# A two-helix minibinder against pyruvate kinase

The starting design was a 64-residue minibinder that laid two helices against pyruvate kinase from Enterobacterales. All structures and binding effects described here came from computation, and experiments might show something different.

Target sequence, possibly a single domain of the enzyme: MQPWRAFCLGAEKIPSINVSKHRLDVQFDNVEEAIAMSAMYAANHLKGVTAIITMTESGRTALMTSRISSGLPIFAMSRHERTLNLTALYRGVTPVHFDSANDGVAAASEAVNLLRDKGYLMSGDLVIVTQGDVMSTVGSTNTTRILTVE

Starting binder: SIEELLEELREVNLDNMDRVLEIKEEYGDDDPEAYRELVRDAFEDFWDEKDELIDEIEEALENQ

In silico complex, binder last:
Amino acid sequence: MQPWRAFCLGAEKIPSINVSKHRLDVQFDNVEEAIAMSAMYAANHLKGVTAIITMTESGRTALMTSRISSGLPIFAMSRHERTLNLTALYRGVTPVHFDSANDGVAAASEAVNLLRDKGYLMSGDLVIVTQGDVMSTVGSTNTTRILTVE
Amino acid sequence: SIEELLEELREVNLDNMDRVLEIKEEYGDDDPEAYRELVRDAFEDFWDEKDELIDEIEEALENQ
Repeated sequence: MQPWRAFCLGAEKIPSINVSKHRLDVQFDNVEEAIAMSAMYAANHLKGVTAIITMTESGRTALMTSRISSGLPIFAMSRHERTLNLTALYRGVTPVHFDSANDGVAAASEAVNLLRDKGYLMSGDLVIVTQGDVMSTVGSTNTTRILTVE
Repeated sequence: SIEELLEELREVNLDNMDRVLEIKEEYGDDDPEAYRELVRDAFEDFWDEKDELIDEIEEALENQ
């Protein structure tokens, strides 16, 4: 599997990429990689986005978003302490404990509200959330949402 | 040791969380522009400190 490389999306400035950007073969091996790229594209091109939130069981989406520079904070939110410890190693990623019985947009809203209450976000902020929506397993992230902080 | 560096990284994350909450409590309602500037500054400091720890961890792993 070749690592993700963005041909013309600013990957030239990501310090962890050591290969020539002029010969990019971009292949997504899974849905999770495609979702991470879609979130980062939106973050870099939609005015007013203040943060990226990855709701992640394994930390893999947080890793992929951290490799694409946006200048925005990335929050890796998980119920699993192991995932929080792992994502703490990712540049630009802040691990935040989050556990919820909700799913879909309700879980996303709850996570965003938690970050607001912790001081990271203010009401009215525009944020991007990535998440899975059913039967969470490793690699289940399938959604990019854009939300306004309540 | 790598274990000590990982504990330092955890503490750096917790310190940043506390700092950001303090900034919001002091400025969030009264001066949102100051809030945003101070939080941005806090994250820049946090990212710099985190990057240094990650570099140390990577070096330690190469030398084990």

The binder's first helix ran from target Ala88 and Leu89, past Pro95, to the loop around target Tyr120. Its second helix set Phe43 and Trp47 against the surface around target Pro73. Salt bridges flanked this aromatic pair, with binder Arg36 meeting target Asp125 on one side and binder Asp51, Asp55 and Glu58 meeting target Arg91 on the other. Each candidate was made from, and compared with, the best design so far, called the template.

## The second helix and the target's Arg91 loop

The first candidate carried Leu21→Glu + Trp47→Tyr. Binder Leu21 had rested on target Lys118, and Trp47 on target Leu72, Pro73 and Gly92. The pair was predicted to leave binding about the same and was not kept. Glu21 only grazed Lys118, and binder Met17 lost its packing on target Tyr120. Tyr47 gave up Leu72 but added hydrogen bonds to target Thr94 and the Gly92 backbone, so gains may have offset losses.

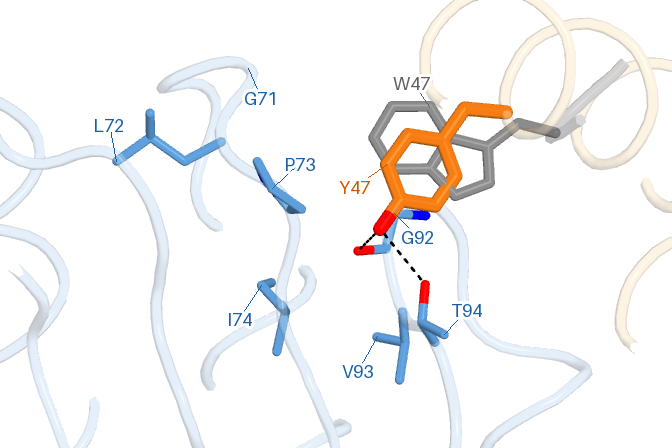
Trp47→Tyr near target Pro73, Gly92 and Thr94, with the old side chain gray, the new one orange and target residues blue. Throughout, dashed lines are the polar contacts of just the one model drawn; the discussion ignores those that don't recur across predictions.

Next came Gly28→Ile + Lys50→Leu. Binder Gly28 had lain at the fringe of target Met122, while Lys50 had hydrogen-bonded to the backbone of target Ala88, Tyr90 and Val93. These swaps were predicted to weaken binding greatly, and no reliable bound arrangement emerged. Leucine cannot replace lysine's amino group as a donor to backbone carbonyls, a plausible cause, although Ile28 may have contributed.

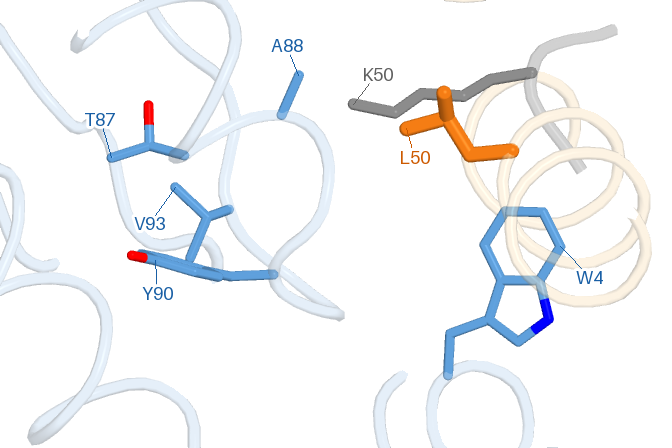
Lys50→Leu beside target Ala88, Tyr90 and Val93.

Ile54→Gln changed a binder residue that had packed against target Leu89 and Arg91. Predicted binding weakened. Gln54 scarcely reached Leu89, and Arg91 traded its salt bridge with binder Asp55 for one with binder Asp48. A polar amide probably made a poorer partner for leucine and the hydrocarbon stem of arginine.

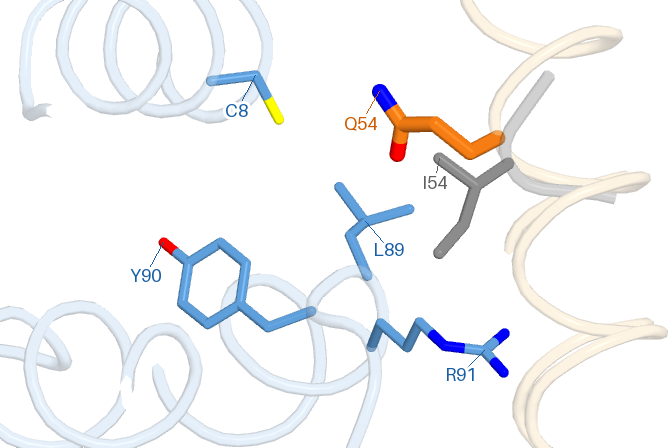
Ile54→Gln with target Leu89, Tyr90 and Arg91.

Binder Asp51, salt-bridged to target Arg91, was the site of Asp51→Gly. The swap was predicted to weaken binding. Glycine made only a glancing contact with Arg91, and the lost charge pair was the likely cost, perhaps compounded by glycine's tendency to loosen helices.

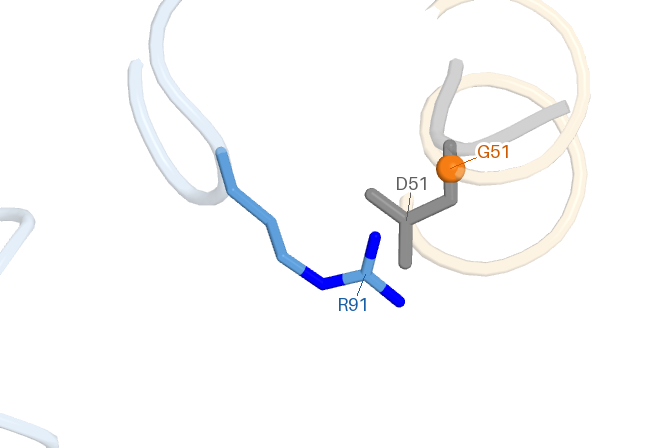
Asp51→Gly opposite target Arg91.

## Around the target's Gly119 and Met122

Tyr35→Phe was also made on the starting design. Binder Tyr35 had leaned on target Met122 and hydrogen-bonded to the backbone of target Gly119 and Tyr120. Binding was predicted to weaken sharply, and the binder could not be placed with confidence. Phenylalanine lacks only the hydroxyl, which suggested that this polar tip helped locate the binder on the loop.

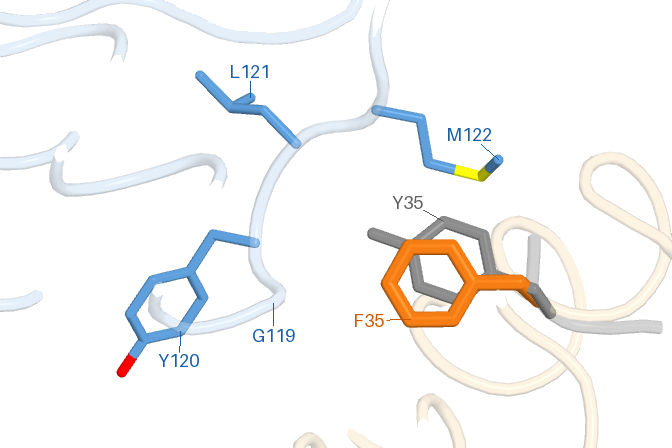
Tyr35→Phe, overlaid on the earlier pose, near target Gly119, Tyr120 and Met122.

Tyr35→Gln replaced the same loop-contacting tyrosine with an amide. This was predicted to strengthen binding, and the candidate became the template. Gln35 kept the hydrogen bond to the target's Gly119 backbone and the packing on Met122, though not the bond to Tyr120. The ring thus seemed dispensable when a donor remained, but the contacts did not explain why glutamine did better.

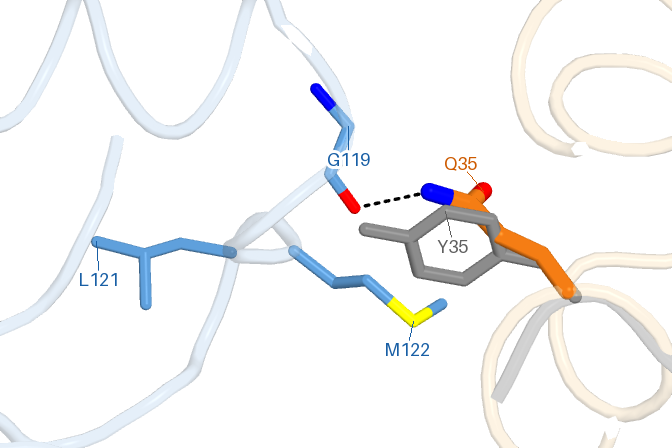
Tyr35→Gln near target Gly119, Leu121 and Met122, with the old binder overlaid on the new pose.

In this template, binder Lys24 lay against target Asp117 and Gly119. Lys24→Arg was predicted to weaken binding severely, leaving no trustworthy model of the complex. Since the charge was unchanged, arginine's broad guanidinium group may have fitted poorly against the target.

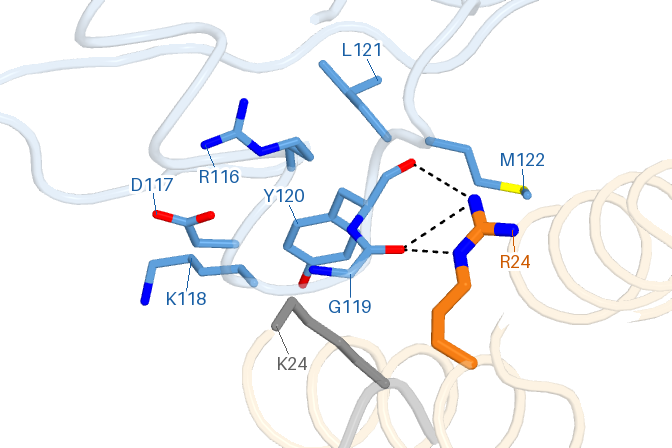
Lys24→Arg alongside target Asp117, Lys118 and Gly119.

Arg36→Met altered the binder residue that had packed on target Met122 and paired with target Asp125. A large weakening was predicted, and the binder's placement became uncertain. Methionine offers a long, flexible chain but no charge, pointing to the salt bridge as the probable loss.

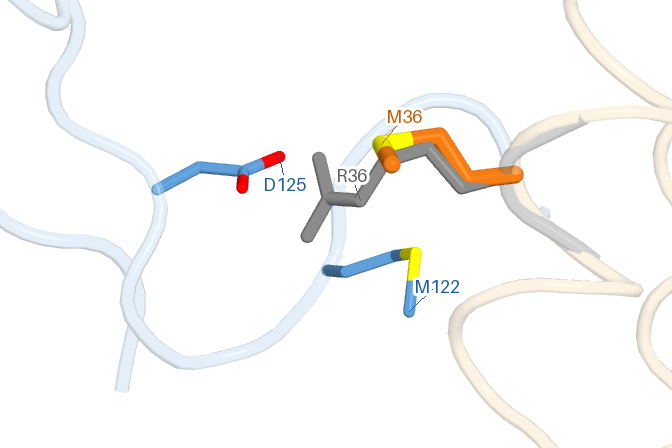
Arg36→Met, overlaid on the earlier pose, with target Met122 and Asp125.

## The patch at target Ala88, Leu89 and Pro95

Binder Leu9 had nestled against target Ala88 and Leu89 before the swap Leu9→Lys. Predicted binding became far weaker, with no convincing pose to inspect. Pressing a charge against these nonpolar residues would probably strip it of water without supplying a partner.

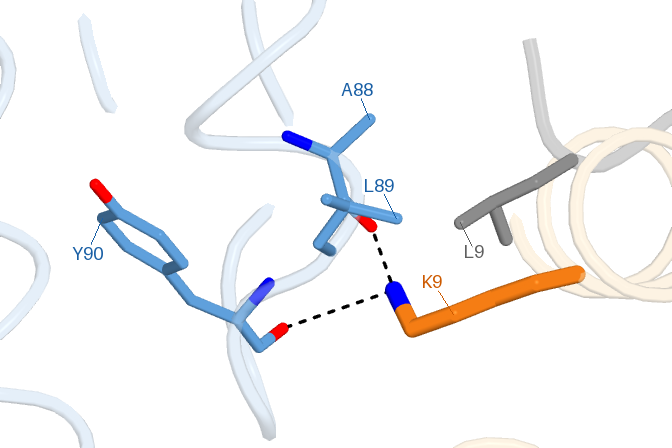
Leu9→Lys facing target Ala88, Leu89 and Tyr90.

Met17→Trp + Lys50→Trp introduced two indole rings. Binder Met17 had only brushed target Lys118 and Tyr120, while Lys50 had retained its bonds to the backbone of target Ala88, Tyr90 and Val93. The combination was predicted to weaken binding greatly and gave no dependable complex. Both candidates lacking Lys50 had fared similarly, implicating its hydrogen bonds, although neither changed it alone.

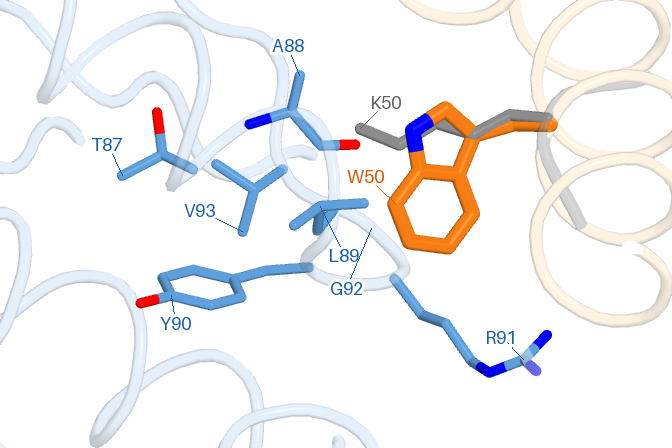
Lys50→Trp, overlaid on the earlier pose, among target Ala88, Tyr90 and Val93.

In Asn13→Tyr + Asp55→Leu, the old binder residues had touched target Pro95 and salt-bridged to target Arg91, respectively. The prediction was much weaker binding, with the pose unresolved. Tyrosine's bulk, the missing charge or both could have been responsible.

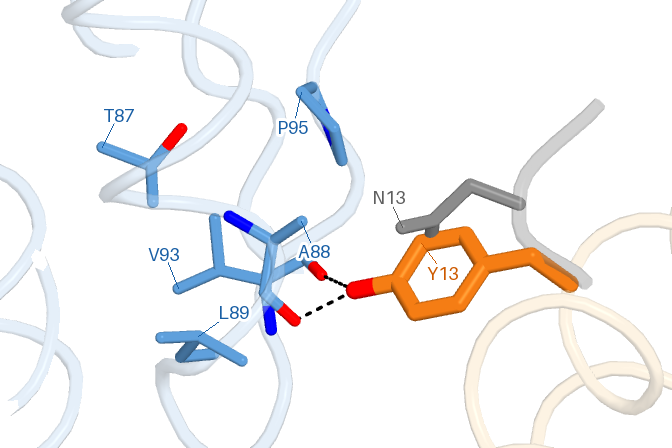
Asn13→Tyr near target Ala88, Val93 and Pro95.

Ile54→Leu revisited the binder side chain lying on target Leu89 and Arg91. Predicted binding was essentially unchanged, and the template kept isoleucine. Leucine touched the same partners. Together with the glutamine result, this suggested that nonpolar character mattered more here than the position of the branch.

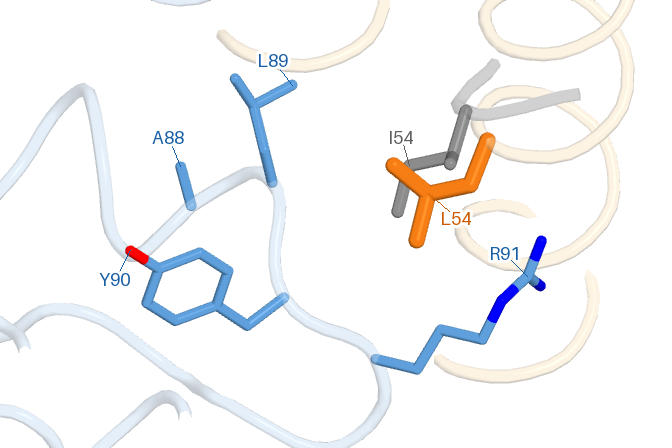
Ile54→Leu against target Leu89 and Arg91.

Asn13→His changed the binder's contact with target Pro95 on its own. It was predicted to strengthen binding greatly, and His13 joined Gln35 in the template. Histidine kept Pro95 and also reached target Ala88. Its compact ring probably filled the space between them better than asparagine had. The larger tyrosine may have overfilled it, though its accompanying swap left that open.

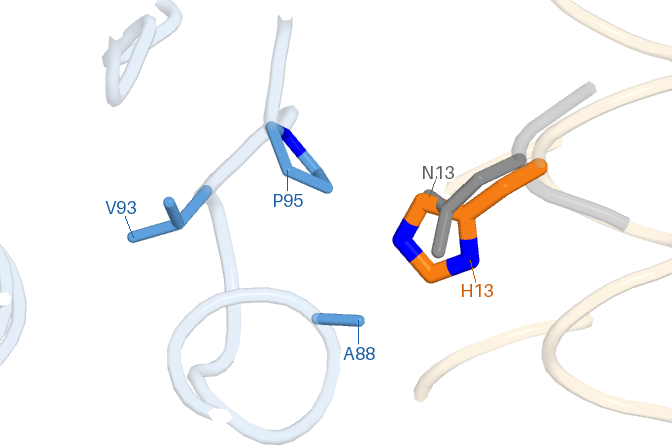
Asn13→His with target Ala88, Val93 and Pro95.

## The edges of the interface

Gln35→Phe came next, in a template where binder Gln35 packed on target Met122 without showing its earlier hydrogen bond. The swap was predicted to weaken binding. Phe35 contacted target Gly119 and Met122, while binder Leu21 lost target Lys118 and binder Gln64 lost a hydrogen bond to target Arg5. Phenylalanine had now trailed both tyrosine and glutamine, suggesting a preference for a polar tip, although no lost bond at position 35 explained this case.

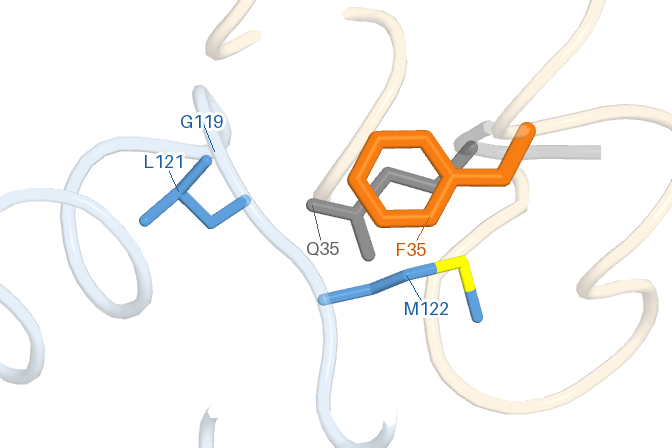
Gln35→Phe beside target Gly119, Leu121 and Met122.

Leu6→Phe + Lys24→His changed both ends of the first helix. Binder Leu6 had touched target Trp4, and Lys24 target Asp117 and Gly119. Predicted binding held roughly level, so neither swap was carried forward. Phe6 added target Cys8 and Leu89 to its contacts, and His24 hydrogen-bonded to the Asp117 backbone while staying on Gly119. Binder Leu21 and Gln64 again lost their contacts, perhaps cancelling those gains.

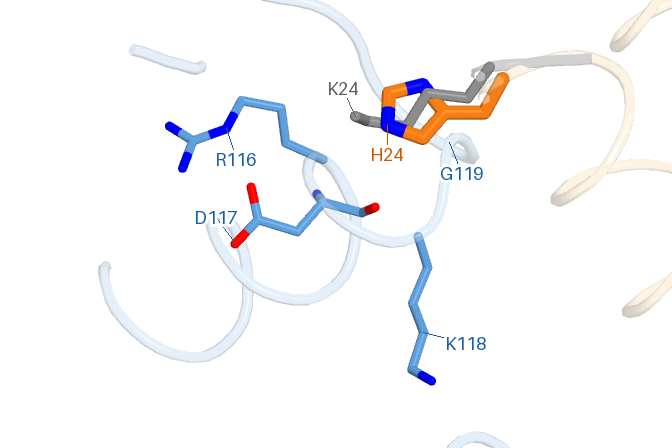
Lys24→His near target Asp117, Lys118 and Gly119.

Near the binder's C-terminus, Leu61→Ile replaced a residue that had rested on target Cys8. No appreciable change in binding was predicted, and leucine stayed. Ile61 made no consistent contact with the target, implying that this peripheral packing contributed little.

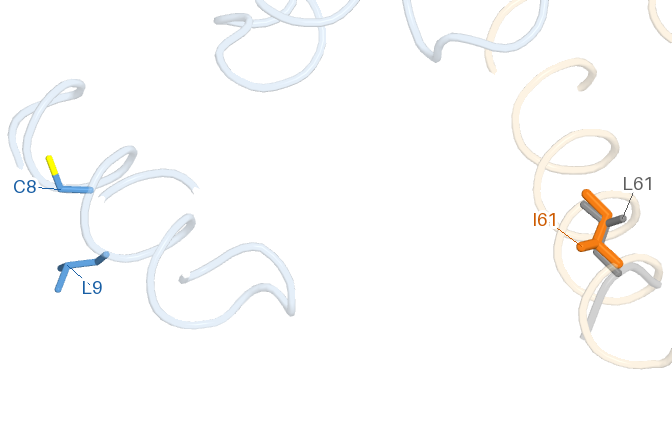
Leu61→Ile with target Cys8 and Leu9.

## The surface at target Pro73 and Phe75

Phe43→Met + Trp47→Phe changed the middle of the second helix. Binder Phe43 had packed against target Phe75 and Tyr120, and Trp47 against target Pro73 and Gly92. Together the swaps were predicted to strengthen binding, and both entered the template. The new residues kept the same partners, while binder Gln64 lost its bond to target Arg5. A flexible methionine and a smaller ring may have settled more comfortably, but the contacts did not explain the gain, and neither swap could be credited alone.

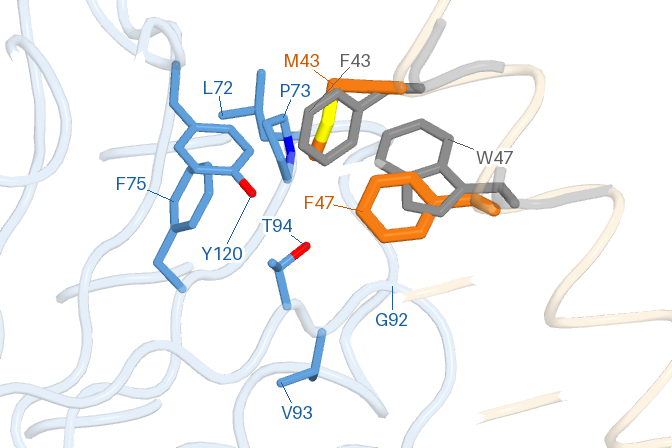
Phe43→Met + Trp47→Phe against target Pro73, Phe75, Gly92 and Tyr120.

## The whole interface

The best design overall carried Asn13→His + Tyr35→Gln + Phe43→Met + Trp47→Phe. It was predicted to bind far more strongly than the starting design, and its interface was modelled with confidence.

Final binder: SIEELLEELREVHLDNMDRVLEIKEEYGDDDPEAQRELVRDAMEDFFDEKDELIDEIEEALENQ

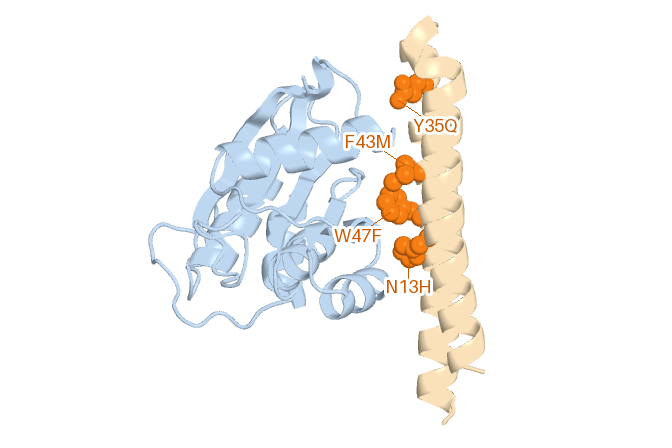
The final complex, with the target pale blue, the binder pale orange and side chains that differ from the start as orange spheres.

The predictions favored a binder with polar anchors around a modestly sized nonpolar center. The anchors were Lys50 against the target backbone, Arg36 opposite target Asp125, Asp51 and its acidic neighbors around target Arg91, and a donor at position 35, preferably glutamine, beside target Gly119. For packing, they favored histidine at binder position 13, leucine at 9, isoleucine or leucine at 54, and methionine at 43 together with phenylalanine at 47.

The predictions argued against lysine at binder position 9, glutamine at 54, phenylalanine at 35, removing the charge at 36 or 51 and, on evidence from paired swaps, replacing Lys50. Position 24 accepted lysine, or histidine alongside Phe6, but not arginine, so side-chain shape appeared to matter even where charge was conserved.